Substitutions in a minibinder against 7-cyano-7-deazaguanine reductase

The target was a bacterial 7-cyano-7-deazaguanine reductase, an enzyme of queuosine biosynthesis, and the sequence used may cover only one domain. All structures and outcomes here were computed, and none was tested by experiment.

Target sequence: MTGAPAEPRAHLRTIGNARPHLRTTVEHVLHLPELCPASHNPAPGSTLTVRYAPRAHLLELFSLDAYVRAFHQHPVVRDIEFFVQTVAEDCAATLGLEVTVCGDVKLNMVRQEQRVTVTAGPPA

Starting binder, 65 residues: MKEFETSQEALAYIRKAKDEALAWFLKNGKPGDTVTLKLKLKYRYKDTGGWVKVTYEHSMRLVDQ

The site comprised a target strand, Q112 to A120, and a neighbouring, largely acidic helical surface running from loop residue D79 to A93, with E7 and R9 at one end. The binder's second strand paired with the target strand through backbone hydrogen bonds, while its helix, first strand and the loop between its strands met the helical surface. Each candidate was made from the best design so far, called the parent sequence, and compared with it.

Candidate 1. H58R changed a second-strand histidine that lay against target E81, Q114 and V116 and hydrogen-bonded to Q114, while D64E changed a tail residue with no lasting target contact. The candidate ranked lower. The arginine only grazed Q114, the glutamate found no partner, and binder Y56 lost contact with target V118. A compact ring probably suited position 58 better than a long charged chain, although H58R was not tested alone.

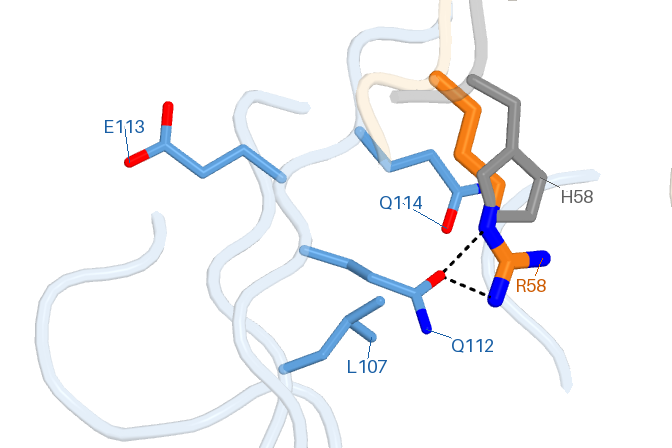
H58R near target L107, Q112, E113 and Q114, with the old binder laid onto the new pose, the old side chain gray, the new one orange and target residues blue. Dashes in these pictures mark polar contacts in a single prediction; the description keeps to bonds found in a majority of the models.

Candidate 2. L11F enlarged a helix residue resting on target E81 and F82. It came with E57D and S59R, at second-strand positions whose backbones bonded to target T117 and R115. The modelled interface deteriorated. The phenylalanine additionally reached D79 and both backbone bonds survived, but binder Y45 and K46 lost their links to target D90, and binder V54 left target A120. The larger ring may have shifted the binder, or the arginine may have been unwelcome beside target R115.

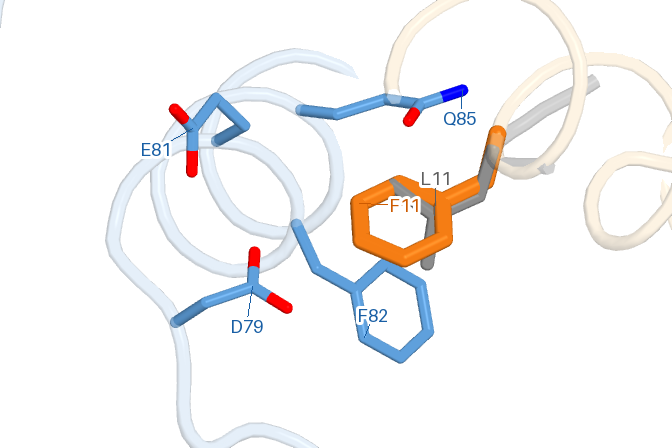
L11F among target D79, E81, F82 and Q85.

Candidate 3. Y43V and Y56N replaced a tyrosine on each strand. The first had packed against and hydrogen-bonded to target Q85 and E89, and the second had covered target E81, V116 and V118. The pair was predicted to be very harmful. No reliable pose emerged, so new contacts could not be read. Losing both rings probably removed too much packing surface, but the share of each was unknown.

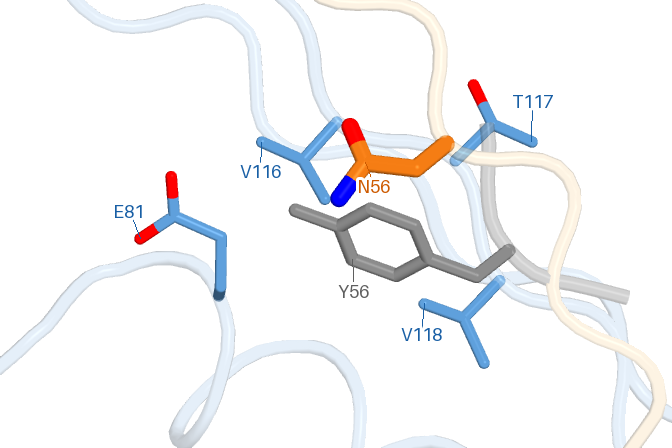
Y56N with target E81, V116, T117 and V118.

Candidate 4. K18L replaced a helix lysine that both lay against target E81 and formed a salt bridge with it. The ranking was essentially unchanged, and the parent sequence was kept. Leucine preserved the packing without the charge, and binder S7 and Q8 picked up contacts with target Q85 and F82, while others were lost. The salt bridge appeared dispensable in this setting.

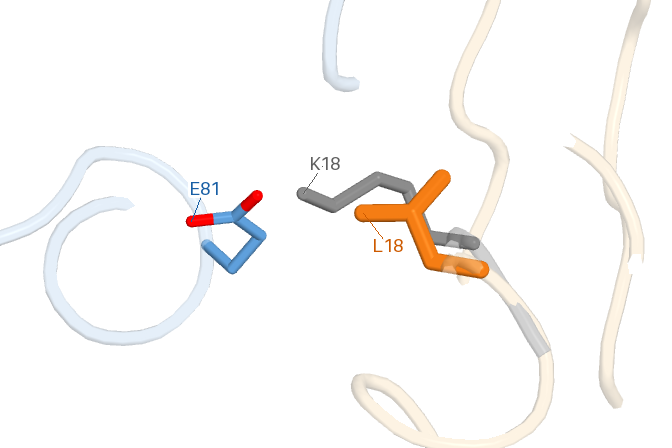
K18L beside target E81.

Candidate 5. K46E reversed the charge of a loop residue salt-bridged to target D90, and E57A shortened the residue whose backbone paired with target T117. This candidate was inferior by the score. Alanine maintained the backbone bond, but the glutamate made no stable contact, and binder H58 and M60 lost interactions with target Q114. An acid facing an acidic patch was a plausible cause, though alanine's weak preference for strands may also have mattered.

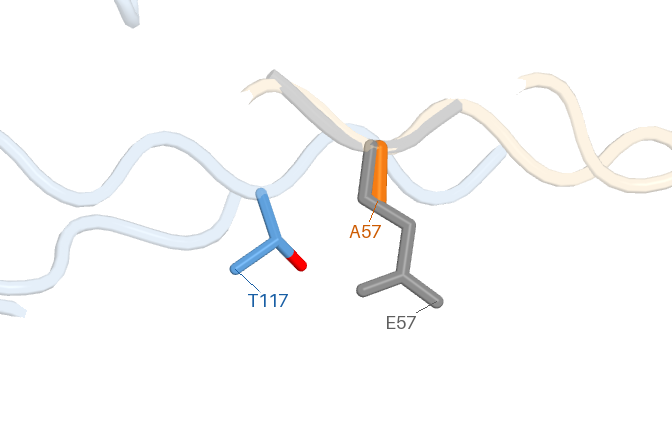
E57A opposite target T117.

Candidate 6. S7N altered a helix residue that only brushed target Q85 and E89, and K46A removed the lysine paired with target D90. Together they were predicted to destabilize the complex. The asparagine remained at the fringe of the interface, and the alanine had no persistent partner. This suggested that position 46 benefited from a positive charge, without excluding a cost from S7N.

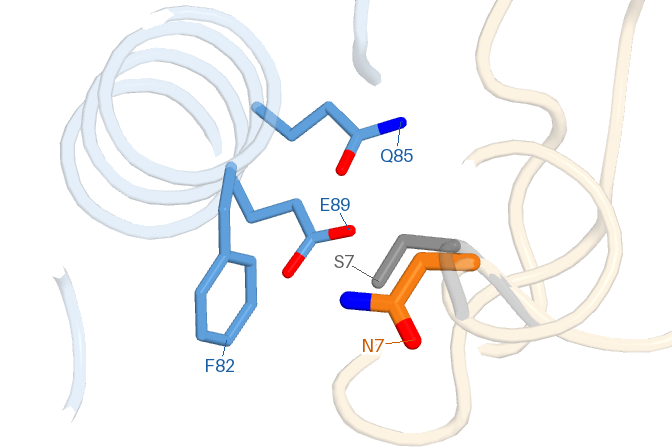
S7N near target F82, Q85 and E89, with the old binder laid onto the new pose.

Candidate 7. K46P put proline in place of the loop lysine that bridged to target D90, and E57M put methionine opposite target T117. The result ranked lower, and its pose was too uncertain to interpret. Proline both removes the charge and restricts the backbone, either of which could have hurt the loop.

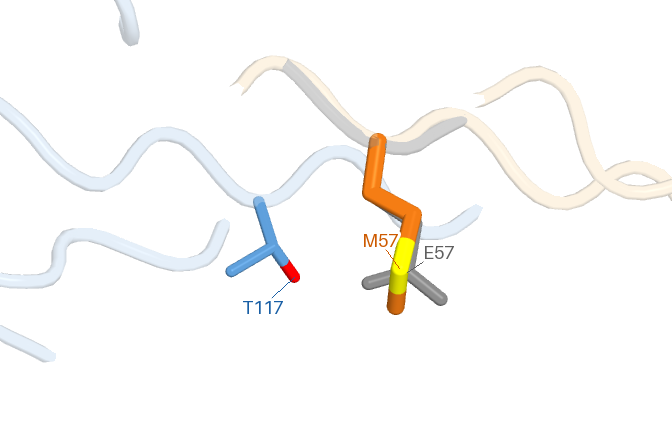
E57M with target T117.

Candidate 8. E57D shortened the acid across from target T117. R61H replaced a second-strand arginine that held target E113 by both a backbone bond and a salt bridge. The substitutions were predicted to be harmful. Strand pairing persisted, but the salt bridge disappeared, as did the packing of binder M60 on target Q114. Histidine was probably too short and too weakly charged to replace arginine, and aspartate's poor fit to strands may have added to the cost.

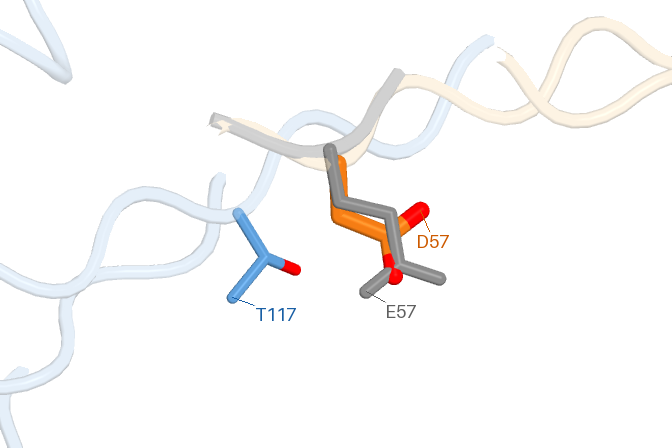
E57D across from target T117.

Candidate 9. Y56H alone changed the second-strand ring that covered target E81, V116 and V118. The modelled interface improved, and this became the parent sequence. Histidine stayed on V118, gave up E81 and V116, and both packed against and hydrogen-bonded to target Q85. Binder Y43 and H58 lost hydrogen bonds to Q85 and Q114, but binder Q8, L11 and V54 gained packing on target F82, Q85 and V118, respectively. A smaller polar ring seemed to fit this partly polar seam between helix and strand and let its neighbours settle closer.

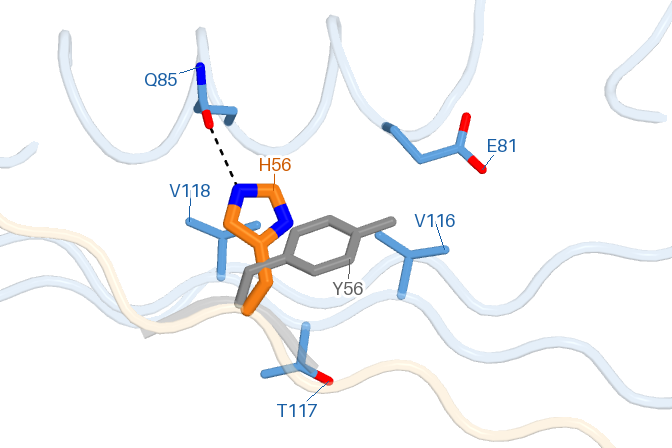
Y56H among target E81, Q85, V116, T117 and V118.

Candidate 10. A21L enlarged a helix residue with no regular target contact. K46R changed the loop lysine, which in the new parent sequence only skimmed target E7. The pair was predicted to stabilize the complex and was carried forward. The arginine formed salt bridges with target E7, E89 and D90, while the leucine still did not engage the target. Arginine's broad charged group can span several acids, which fitted the poorer results of candidates carrying glutamate, alanine or proline here. An effect of A21L on the binder's own fold could not be excluded.

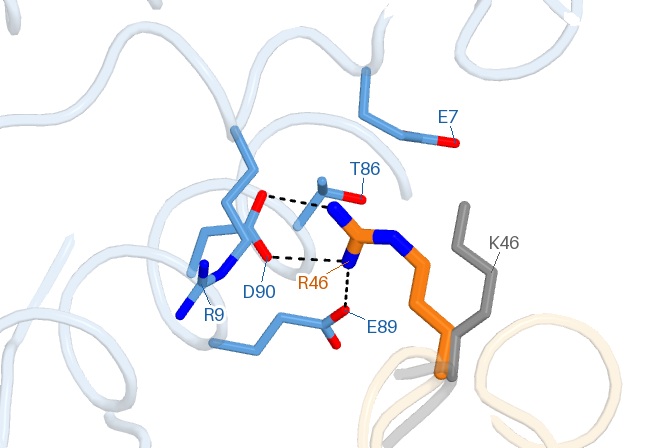
K46R with target E7, R9, T86, E89 and D90.

Candidate 11. K18R replaced the helix lysine, now salt-bridged to target E81 and hydrogen-bonded to target Q114. K38T changed a first-strand residue that did not hold the target. The candidate ranked lower. Arginine retained the salt bridge but not the hydrogen bond, and threonine made no contact. Since leucine had been tolerated at position 18, charge alone was unlikely to govern it. Arginine's bulk, or K38T acting within the binder, may have been responsible.

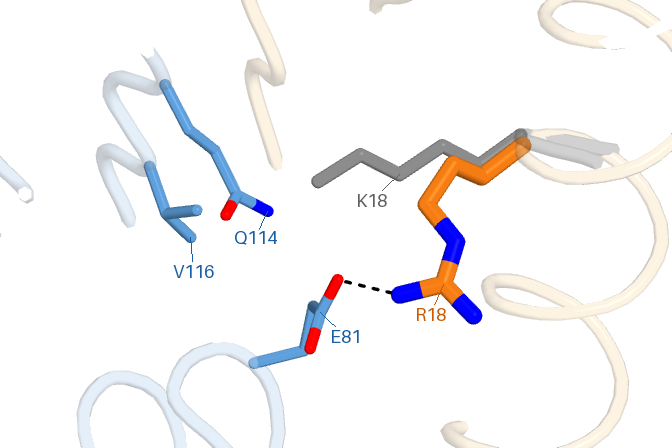
K18R near target E81, Q114 and V116.

Candidate 12. E57T and S59D changed the residues whose backbones paired with target T117 and R115, and D64E lengthened the unengaged tail residue. This combination was superior by the score and became the parent sequence. The contacts were as before and did not explain the gain. Threonine favors strands, and aspartate might complement target R115, although no salt bridge was seen. Both ideas agreed with the earlier candidates at these positions, but neither was isolated.

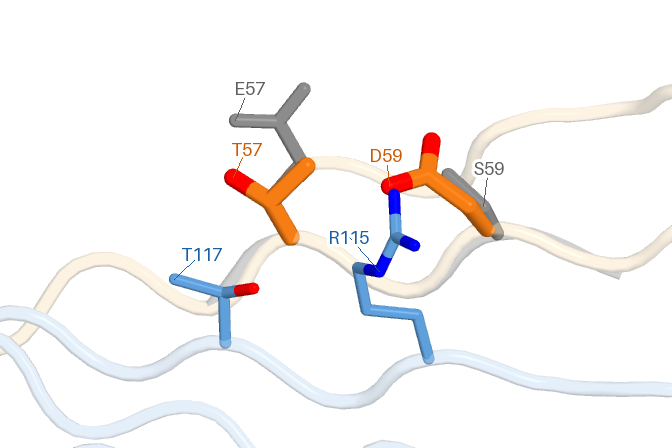
E57T and S59D opposite target T117 and R115.

Candidate 13. Y45S removed a first-strand ring that hydrogen-bonded to target R9 and D90 and rested on target E89, A93 and P123. It was predicted to be harmless, with no clear gain, and was not kept. Serine made only glancing contact with E89 and P123, and binder R46 lost its bridges to E89 and D90, while binder V52 came to rest on E89. That new packing may have compensated, but the result also showed that a well-connected residue need not be essential.

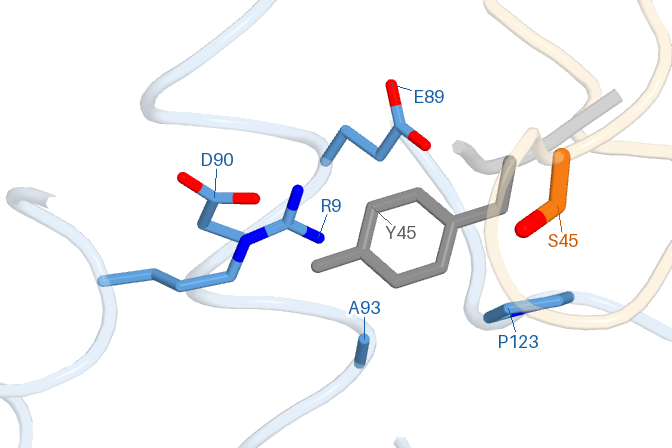
Y45S with target R9, E89, D90, A93 and P123.

Candidate 14. L62Q changed a leucine at the end of the second strand that lightly touched target R111 and Q112. Q65V changed the terminal residue, which packed against R111. The modelled interface deteriorated sharply. The new glutamine had no dependable contact and the valine scarcely reached R111. Farther away, binder K18, R46 and V54 lost interactions with target Q114, E89 and V118. The local changes seemed too small for such a drop, so the leucine may have been supporting the binder's fold.

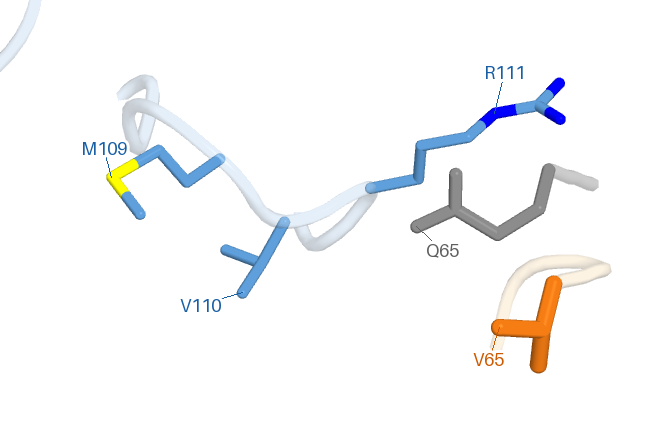
Q65V near target M109, V110 and R111.

Candidate 15. R15Y replaced a helix arginine salt-bridged to target D79. V63K replaced a tail valine that packed against target R111 and E113 and made a backbone bond with R111. The pair was predicted to be helpful and was adopted. Tyrosine hydrogen-bonded to D79 and lay across D79 and E81. Lysine kept the valine's contacts, added packing on target Q112, and hydrogen-bonded to the backbone of target L107 and V110. Each appeared to combine packing along its length with a polar bond at its tip, and either could have supplied the gain.

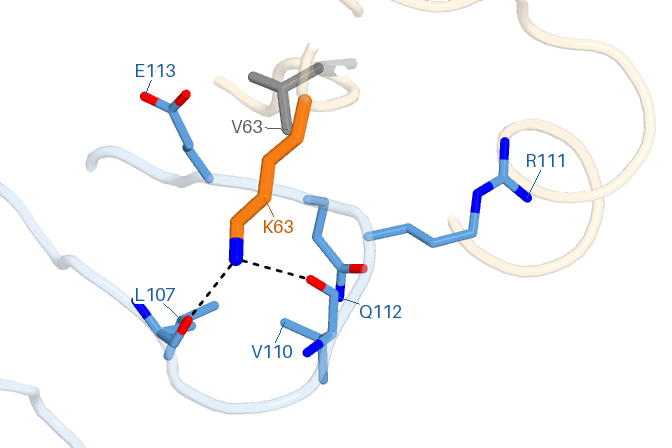
V63K among target L107, V110, R111, Q112 and E113.

Candidate 16. T55V changed a second-strand residue whose backbone paired with target T119. The candidate ranked about level with the parent sequence, which was retained. The backbone bond was unchanged. Valine and threonine share a branched, strand-favoring shape, and the hydroxyl seemed to contribute little.

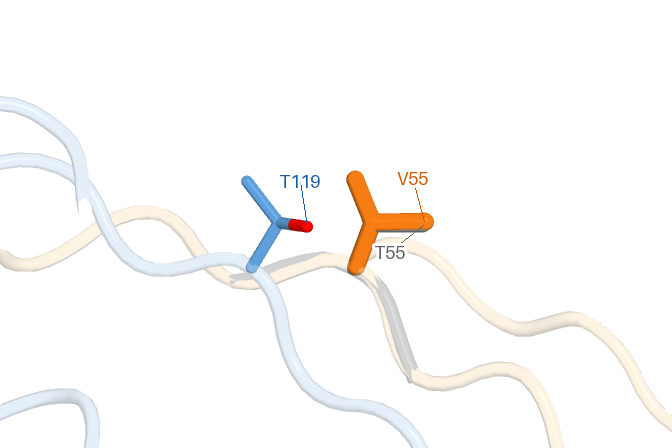
T55V opposite target T119.

The best design overall was candidate 15, carrying R15Y, A21L, K46R, Y56H, E57T, S59D, V63K and D64E. It ranked far higher than the starting binder, and its interface was predicted with confidence.

Final sequence: MKEFETSQEALAYIYKAKDELLAWFLKNGKPGDTVTLKLKLKYRYRDTGGWVKVTHTHDMRLKEQ

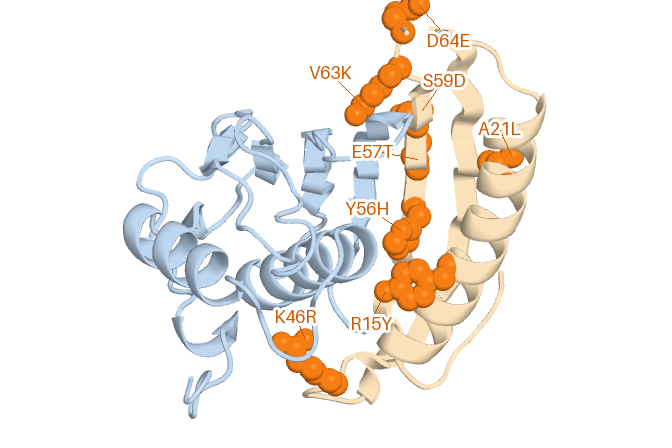
The whole final complex, with the target pale blue, the binder pale orange and side chains that differ from the start as orange spheres.

For this target, the predictions favored a binder strand that paired its backbone along target R111 to A124 through the odd-numbered binder positions from 51 to 63. Threonine or valine served at 55, and threonine at 57 with aspartate at 59 belonged to a favored combination. Between the target's strand and helix, the predictions favored compact polar rings: binder H56 against target Q85 and V118, the only gain traced to a single substitution, and binder H58 against target E81 and V116.

On the helical surface, the preferred design placed binder L11 on target F82, Y15 on target D79 and E81, and Y43 on target Q85 and E89. Long positive side chains were favored at binder 46, facing target E7, E89 and D90, and at 63, reaching the target loop backbone. Binder Y45 and the charge of K18 were more negotiable.

The predictions argued most strongly against losing the rings at binder 43 and 56 together, and against changing L62 and Q65 together. They also disfavored candidates with an acidic or uncharged residue at 46, arginine at 18, 58 or 59, phenylalanine at 11, or histidine in place of R61, although each of those came with other substitutions.